The target is a YbaK/aminoacyl-tRNA synthetase-associated domain-containing protein. Its site consists largely of loops, with neighbouring helices and strands, and mixes nonpolar patches with charged side chains.

Target sequence: MNKLEEVKQFIKENKIQAEIIEHKKSGLTSEGASEATGVKIEQIIKTLLFVGKNKDTAIVICQGNKRVDAKKLSEISGLKKPRLATAQELEEFLSAEPGGTPPICLPENIPKFIDRNVMGQEFAVGSAGNEFTGLKLRPSDIVKFANAKIIDISEG

Starting minibinder, 67 residues: MTEKEKKFGKKLYPALKKLEAKEITFEEFLKAFHEYKKEYGVPLDIAFEWLHVLDNGIGDLEDYINN

The predicted pose of the binder on its target:
């Protein structure tokens, strides 16, 4: 089962008010997603997997124009010397590709954090699981259905 | 990762920083991305992984670039 179909089923089963946005241009980067959808970069979100020295993991959801702060991530998550997951680790842990990780339909056993700047937006657009589809939903539904903790975790 | 792939990442990093600083447009960045990919003979999936790392990586990116 591909990731898009898993996301669609998750939305249906949980009755989430979400929209799948199809686009012709690649949305693998935050700038690309903004271009492809016409959505402001601040309303674009990215779902990132980080791996610590001991192979423990954490997921961070932040705005497309933000970068995760390494110190804040380490303090909040307890990960030691965290780094961005490789493409192989994304496939292994999330069945996802770089830039194609949705903000919901994520493993329950991985701690999830959402940067509080995302919560200031009326809606967010992340990946629906592939290069050509976006997922539009409310930040509050991300918190609820991903079981994410709202934290100040971005640089600046 | 091959030496050509490492050189691609080293070339792309300054272009990404210019994009972040709004010194170039996204269209100009995308043109550079494809030119560097062709120049160094890097497969598309590897080029996108580099972009993902350069855009979203944390900690010492210089160590990652050099590995």
């Amino acid at each position: 089962m591909n990731k898009l179909e898993e996301v669609k089923q998750f939305i249906k089963e949980n009755k989430i008010q979400a929209e799948i946005i199809e686009h012709k241009k690649s949305g693998l980067t935050s700038e690309g997603a903004s271009e492809a959808t016409g959505v402001k970069i601040e309303q674009i979100i990215k779902t990132l997997l980080f791996v610590g020295k001991n192979k423990d993991t954490a997921i961070v959801i932040c705005q497309g124009n933000k970068r995760v702060d390494a110190k804040k991530l380490s303090e909040i998550s307890g990960l030691k010397k965290p780094r961005l997951a490789t493409a192989q680790e994304l496939e292994e842990f999330l069945s996802a590709e770089p830039g194609g990780t949705p903000p919901i339909c994520l493993p329950e056993n991985i701690p999830k954090f959402i940067d509080r700047n995302v919560m200031g937006q009326e809606f967010a657009v992340g990946s629906a699981g592939n290069e050509f589809t976006g997922l539009k939903l409310r930040p509050s539904d991300i918190v609820k259905f991903a079981n994410a903790k709202i934290i100040d975790i971005s640089e600046g | 990762m091959t030496e050509k792939e490492k050189k691609f990442g080293k070339k792309l990093y300054p272009a990404l920083k210019k994009l972040e600083a709004k010194e170039i447009t996204f269209e100009e960045f995308l043109k550079a991305f494809h030119e560097y990919k062709k120049e160094y003979g890097v497969p598309l999936d590897i080029a996108f992984e580099w972009l993902h790392v350069l855009d979203n990586g944390i900690g010492d990116l210089e160590d990652y670039i050099n590995n």

Initially, the binder's third helix and the following loop supply most of the interface, reaching target Leu28, Lys46, Phe50, Arg67 and Leu84, while its first two helices lie near target Glu31. All structures and binding outcomes here are predictions, with no measurements behind them. Each mutant is built on and compared with the reference, the best design up to that point.

## Mutant 1: Glu20

Lysine in place of Glu20 is predicted to make the binder superior to the starting design. In helix 1, the glutamate forms a salt bridge with target Arg67, whereas the lysine lies against target Glu31 and pairs with its charge. Binder Lys17 also ceases to sit near target Arg67, so reduced repulsion may contribute. This mutant becomes the reference.

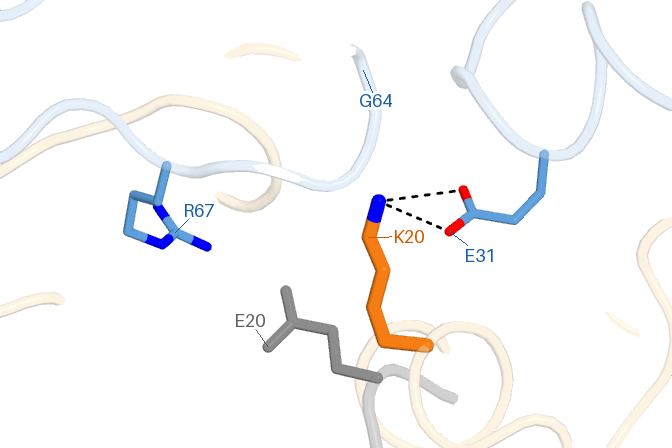
Lysine (orange) in place of Glu20 (gray), with target Glu31 and Arg67 in blue. Each close-up shows one of several predicted models, with close polar atoms joined by dashes; only those that persist from model to model count as bonds in the text.

## Mutant 2: Leu19, Lys20, Leu54

The mutant with tyrosine in place of Leu19 and isoleucine in place of both Lys20 and Leu54 shows a large loss in computed affinity. In the reference, Leu19 and Lys20 touch target Glu31, and the Leu54 backbone hydrogen-bonds to target Arg67. The mutant cannot be placed reliably on the target, leaving the cause unresolved, and is discarded.

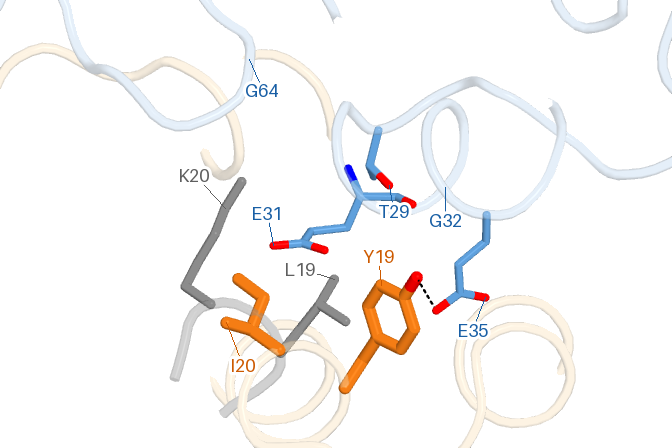
Tyrosine and isoleucine in place of Leu19 and Lys20, near target Thr29 and Glu31.

## Mutant 3: Gly9

With valine in place of Gly9, modelled binding comes out about equal to that of the reference. Neither residue makes a lasting target contact from this helix 1 position, which probably explains the tolerance. Glycine stays.

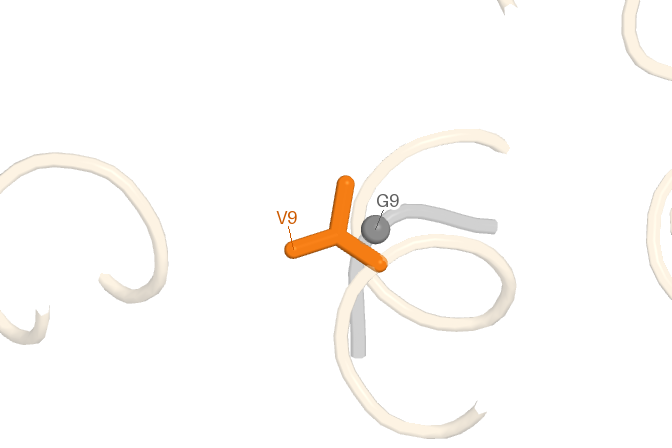
Valine in place of Gly9, with no target residue close enough to show.

## Mutant 4: Ile58

Tyrosine in place of Ile58 is expected to make the binder far inferior to the reference. From the loop after helix 3, isoleucine nestles among target Phe50, Val68, Ala70, Pro82 and Arg83. No dependable complex emerges with tyrosine, perhaps because its larger ring and polar hydroxyl fit this mostly nonpolar patch poorly. Isoleucine is retained.

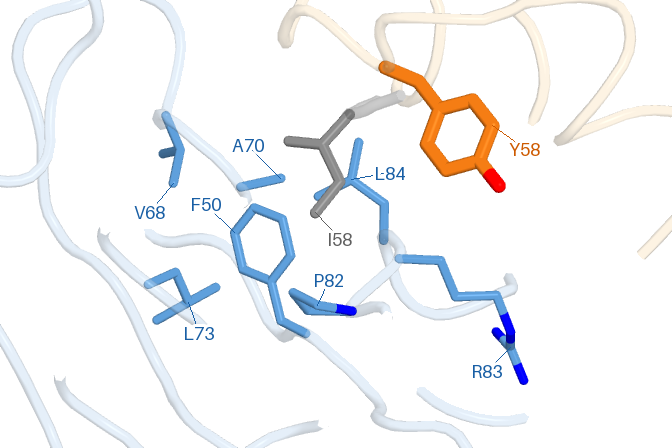
Tyrosine in place of Ile58, near target Phe50, Val68, Ala70 and Pro82.

## Mutant 5: Phe48

Lysine in place of Phe48 gives a large gain in predicted affinity. Both side chains reach target Leu28 from helix 3, but lysine adds a salt bridge to target Glu131. Binder Phe26 also comes to rest on target Leu28. Lysine plausibly suits this spot because its hydrocarbon stem preserves packing while its charged tip meets an acid. The substitution is carried forward.

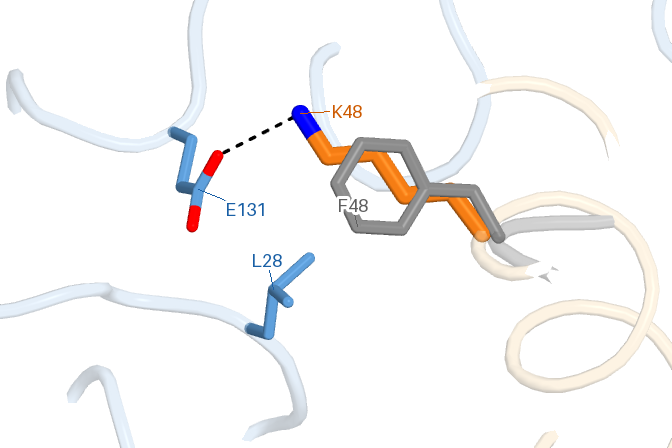
Lysine in place of Phe48, with target Leu28 and Glu131.

## Mutant 6: Asp45

With leucine in place of Asp45, computed binding is stronger than for the reference. The aspartate in helix 3 has no stable target partner, whereas leucine lies against target Ala87, Glu97 and Pro98. Binder Lys48 gains contact with target Pro98 and a salt bridge to target Glu97, although a few contacts elsewhere lapse. Added nonpolar surface and removal of a negative charge near a target acid may both help. Leu45 joins the reference.

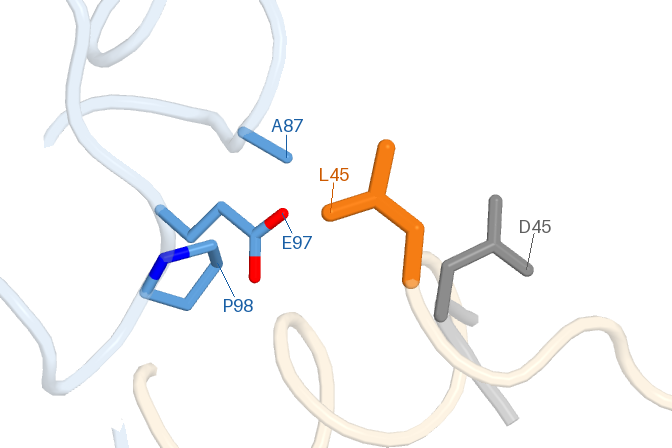
Leucine in place of Asp45, with target Ala87, Glu97 and Pro98.

## Mutant 7: Asn56

Glutamine in place of Asn56 is predicted to leave the binder inferior to the reference. At the end of helix 3, both amides hydrogen-bond to target Lys46 and touch target Leu48. Glutamine adds packing against that lysine, while binder Leu45 loses target Pro98. These small shifts do not clearly explain the decline. Asparagine stays.

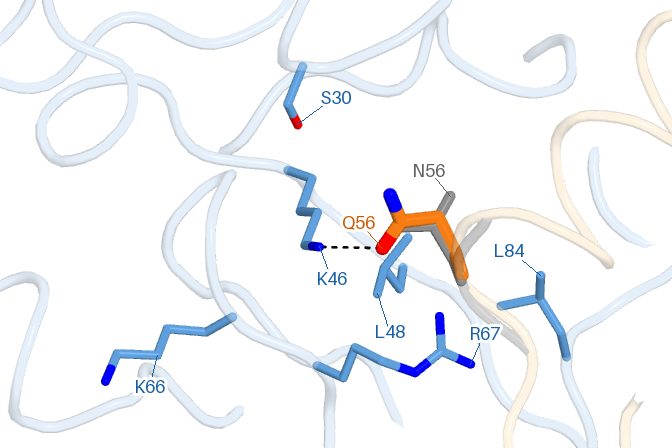
Glutamine in place of Asn56, near target Lys46, Leu48 and Leu84.

## Mutant 8: Leu19, Phe26, Lys48

Combining methionine in place of Leu19, leucine in place of Phe26 and threonine in place of Lys48 brings a loss in modelled affinity. Met19 still touches target Glu31, while position 26 exchanges target Ser26 and Leu28 for Glu35. The short, neutral Thr48 only grazes target Leu28 and Pro98 and lacks the salt bridges to target Glu97 and Glu131. That loss is a plausible cause, though it is not isolated here. None of the substitutions is kept.

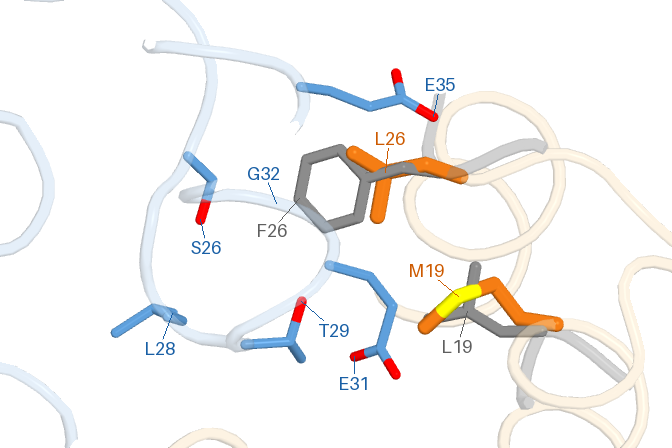
Leucine and methionine in place of Phe26 and Leu19, near target Glu31, Gly32 and Glu35.

## Mutant 9: Phe33

With isoleucine in place of Phe33, predicted binding comes out much weaker than for the reference. The ring extends from helix 2 to target Leu28, which the shorter isoleucine no longer holds. Binder Phe26 also loses target Ser26 and Leu28, suggesting that Phe33 supports packing across this target loop. The reference is unchanged.

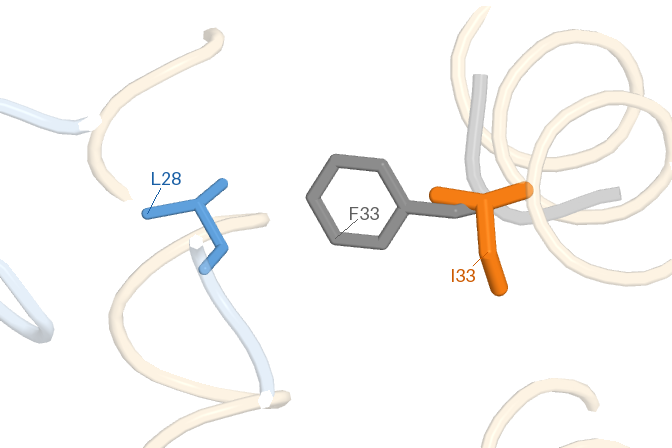
Isoleucine in place of Phe33, with target Leu28.

## Mutant 10: Leu19, His52, Asp55

Lysine in place of Leu19, methionine in place of His52 and tyrosine in place of Asp55 together yield a binder expected to be far inferior. In the reference, Leu19 touches target Glu31, His52 rests on target Leu84 and Pro98, and the Asp55 backbone bonds to target Arg67. The mutant's binding geometry is too uncertain to assign blame, and it is set aside.

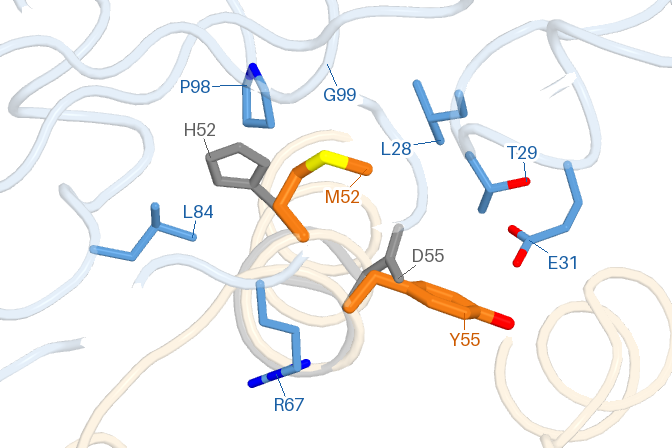
Methionine and tyrosine in place of His52 and Asp55, near target Glu31, Arg67, Leu84 and Pro98.

## Mutant 11: Leu51

The mutant with isoleucine in place of Leu51 shows a loss in computed affinity. Leucine in helix 3 spans target Leu28 and Thr29, but its isomer reaches only the former. Binder Lys20 also loses packing against target Glu31, despite gains at binder Leu54 and Asn56. Branching closer to the backbone seems to fit less well here, and leucine is retained.

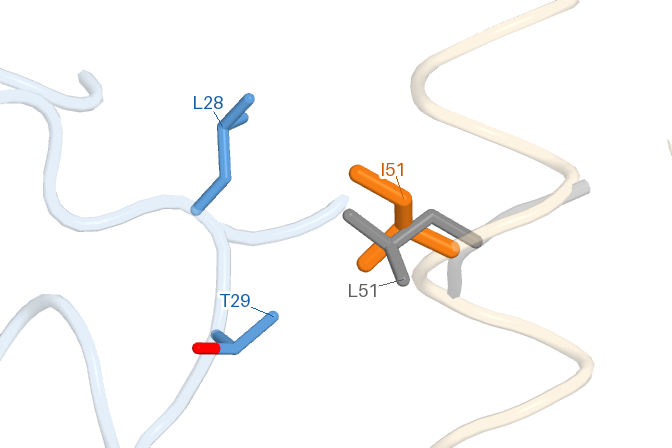
Isoleucine in place of Leu51, with target Leu28 and Thr29.

## Mutant 12: Ile58

With glycine in place of Ile58, modelled binding is weaker than for the reference. Lacking a side chain, glycine vacates the patch around target Phe50 and Ala70 and merely brushes target Arg67. Together with the tyrosine result, this suggests that the patch prefers a medium-sized nonpolar group. Ile58 remains.

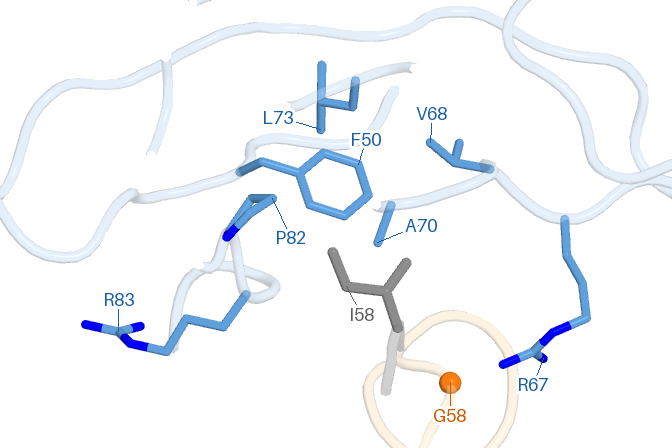
Glycine in place of Ile58, near target Phe50, Arg67 and Ala70.

## Mutant 13: Phe26, Leu30, Leu61

Glycine in place of Phe26, methionine in place of Leu30 and proline in place of Leu61 are predicted to make the binder superior to the reference. In helix 2, position 26 trades ring contacts with target Ser26, Leu28 and Gly32 for a backbone hydrogen bond to target Glu35. Met30 keeps target Ser26 and adds Leu28, while position 61 in helix 4 remains marginal to target Arg67.

Binder Glu27 gains a salt bridge to target Lys25 and a backbone bond to target Glu35. Removing the ring may let helix 2 approach more closely while methionine takes over its packing, but the individual effects are not separated. All three substitutions are carried forward.

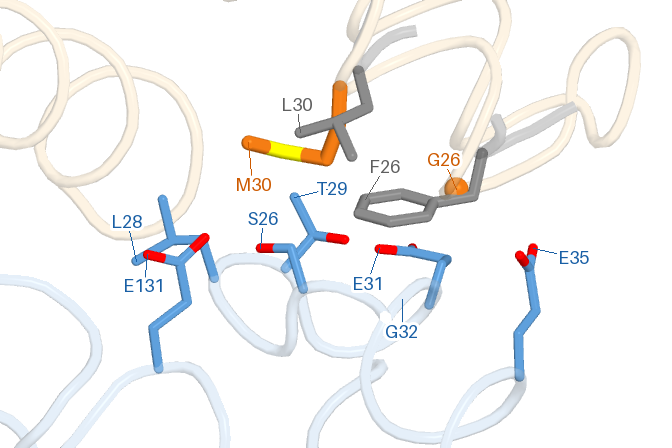
Glycine and methionine in place of Phe26 and Leu30, near target Ser26, Leu28 and Glu35.

## Mutant 14: Val53

Methionine in place of Val53 produces essentially no change in predicted affinity. Either side chain only skims target Leu84 from helix 3, so the extra length apparently finds nothing useful to cover. Valine stays.

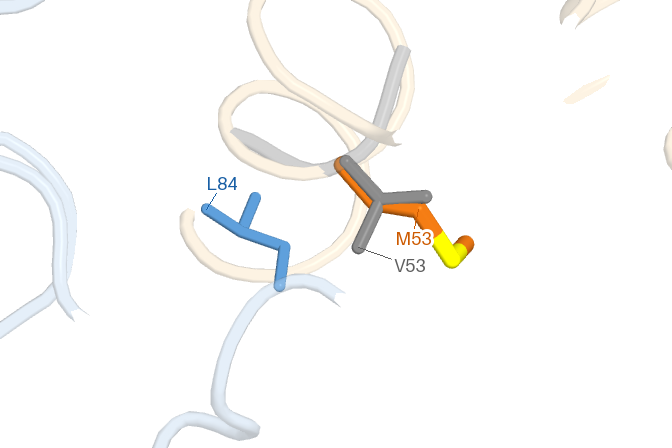
Methionine in place of Val53, with target Leu84.

## Mutant 15: Gly26, Leu54, Gly57

With tyrosine in place of Gly26, aspartate in place of Leu54 and valine in place of Gly57, computed binding comes out far weaker. The original residues all form backbone hydrogen bonds, Gly26 to target Glu35 and the others to target Arg67. Added bulk or charge could disturb that arrangement, but no trustworthy model of the complex is available to confirm this. The reference stands.

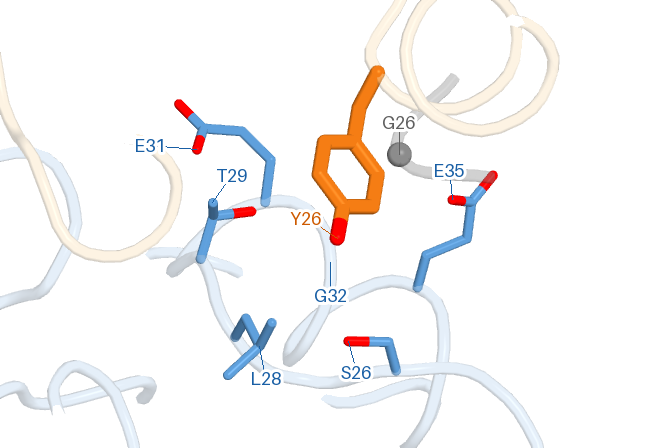
Tyrosine in place of Gly26, near target Ser26, Gly32 and Glu35.

## Mutant 16: Glu49, His52, Asp55

Tryptophan in place of both Glu49 and His52, with tyrosine in place of Asp55, is expected to make the binder inferior to the reference. Trp49 shifts a hydrogen bond from the backbone of target Ala87 to that of Ala85. Trp52 adds target Leu48 and Gly99 to the histidine's partners, and Tyr55 newly hydrogen-bonds to target Glu31. Binder Lys20, however, loses its salt bridge to that glutamate and sits near the like-charged target Arg67. This may outweigh the broader aromatic packing. The mutant is dropped.

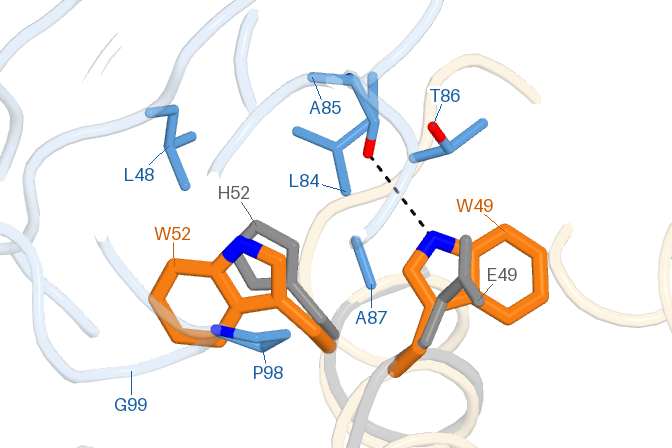
Tryptophan in place of His52 and Glu49, near target Leu84, Ala85, Ala87 and Pro98.

## Mutant 17: Asn56

The mutant with leucine in place of Asn56 registers a loss in modelled affinity. Leucine still touches target Lys46 and Leu48, but cannot hydrogen-bond to the lysine and loses target Leu84. Since glutamine keeps the bond and also fares worse, both polarity and length probably matter. Asparagine is retained.

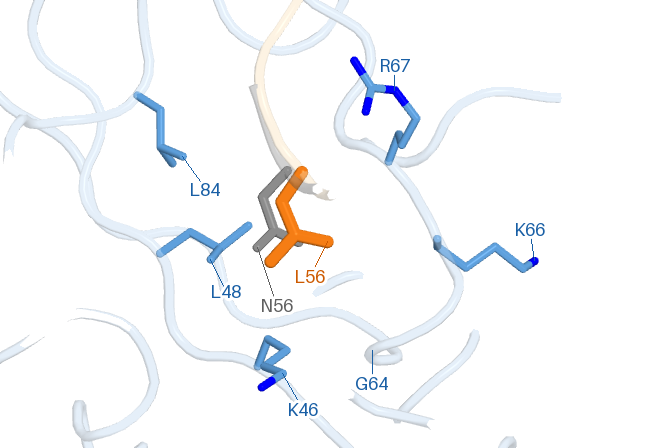
Leucine in place of Asn56, near target Lys46, Leu48 and Leu84.

## Mutant 18: Pro14

With glutamate in place of Pro14, predicted binding roughly matches that of the reference. This helix 1 position has no persistent target contact in either form, so the new charge presumably has little to act on. Proline stays.

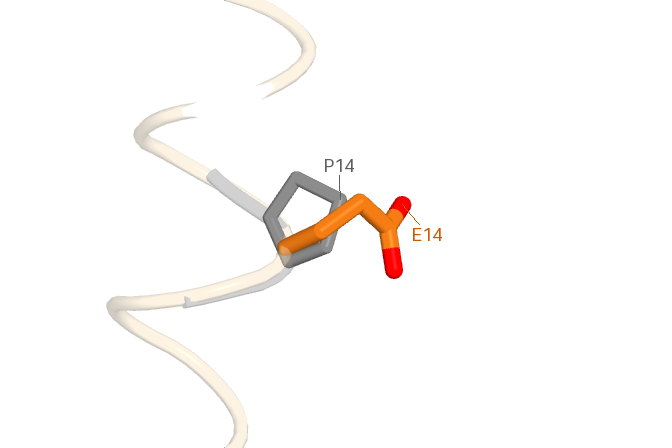
Glutamate in place of Pro14, with no target residue near enough to draw.

## Mutant 19: Lys48, Glu49, Pro61

Arginine in place of both Lys48 and Glu49, with glutamine in place of Pro61, is predicted to leave the binder inferior to the reference. Arg48 keeps the salt bridge to target Glu97 and bonds to the backbone of target Pro98, but loses target Glu131. Arg49 gives up the hydrogen bond to target Ala87. New contacts from Gln61 to target Arg83 and Leu84 apparently do not compensate, and none of the substitutions is adopted.

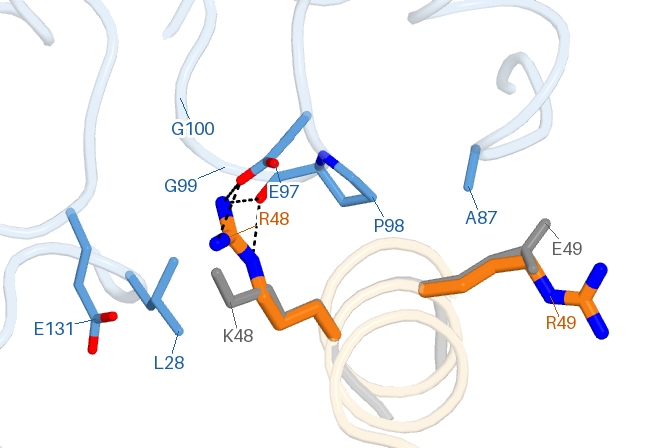
Arginine in place of Lys48 and Glu49, near target Ala87, Glu97, Pro98 and Glu131.

## Final design and target preferences

Mutant 13 is the best design overall, with predicted binding far stronger than at the start. It carries Lys20, Gly26, Met30, Leu45, Lys48 and Pro61.

Final sequence: MTEKEKKFGKKLYPALKKLKAKEITGEEFMKAFHEYKKEYGVPLLIAKEWLHVLDNGIGDPEDYINN

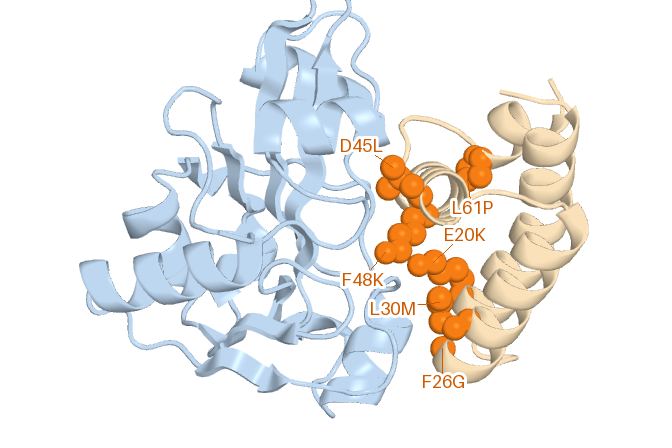
The final complex, with the target pale blue, the binder pale orange and side chains that differ from the start as orange spheres.

The predictions favor lysines facing the target's acids: binder Lys48 between target Glu97 and Glu131, and binder Lys20 at target Glu31. They also favor nonpolar side chains of particular shapes, namely Leu45 by target Ala87, Leu51 on target Thr29 and Ile58 against target Phe50 and Ala70. Binder Phe33 appears worth keeping, although it is tested only before helix 2 changes and is not among the final contacts.

The preferred polar contacts are a short amide, Asn56, at target Lys46 and backbone hydrogen bonds from the end of helix 3 and its loop to target Arg67. Binder Glu49 and His52 cover target Ala87, Leu84 and Pro98, while Gly26 and Met30 suit the surface from target Ser26 to Glu35, though evidence for these four comes only from combined substitutions.

The predictions disfavor tyrosine or glycine at binder position 58, isoleucine at 33 or 51, glutamine or leucine at 56, and several bulky aromatics introduced together along helix 3. The substitutions tested at binder positions 9, 14 and 53 make little difference.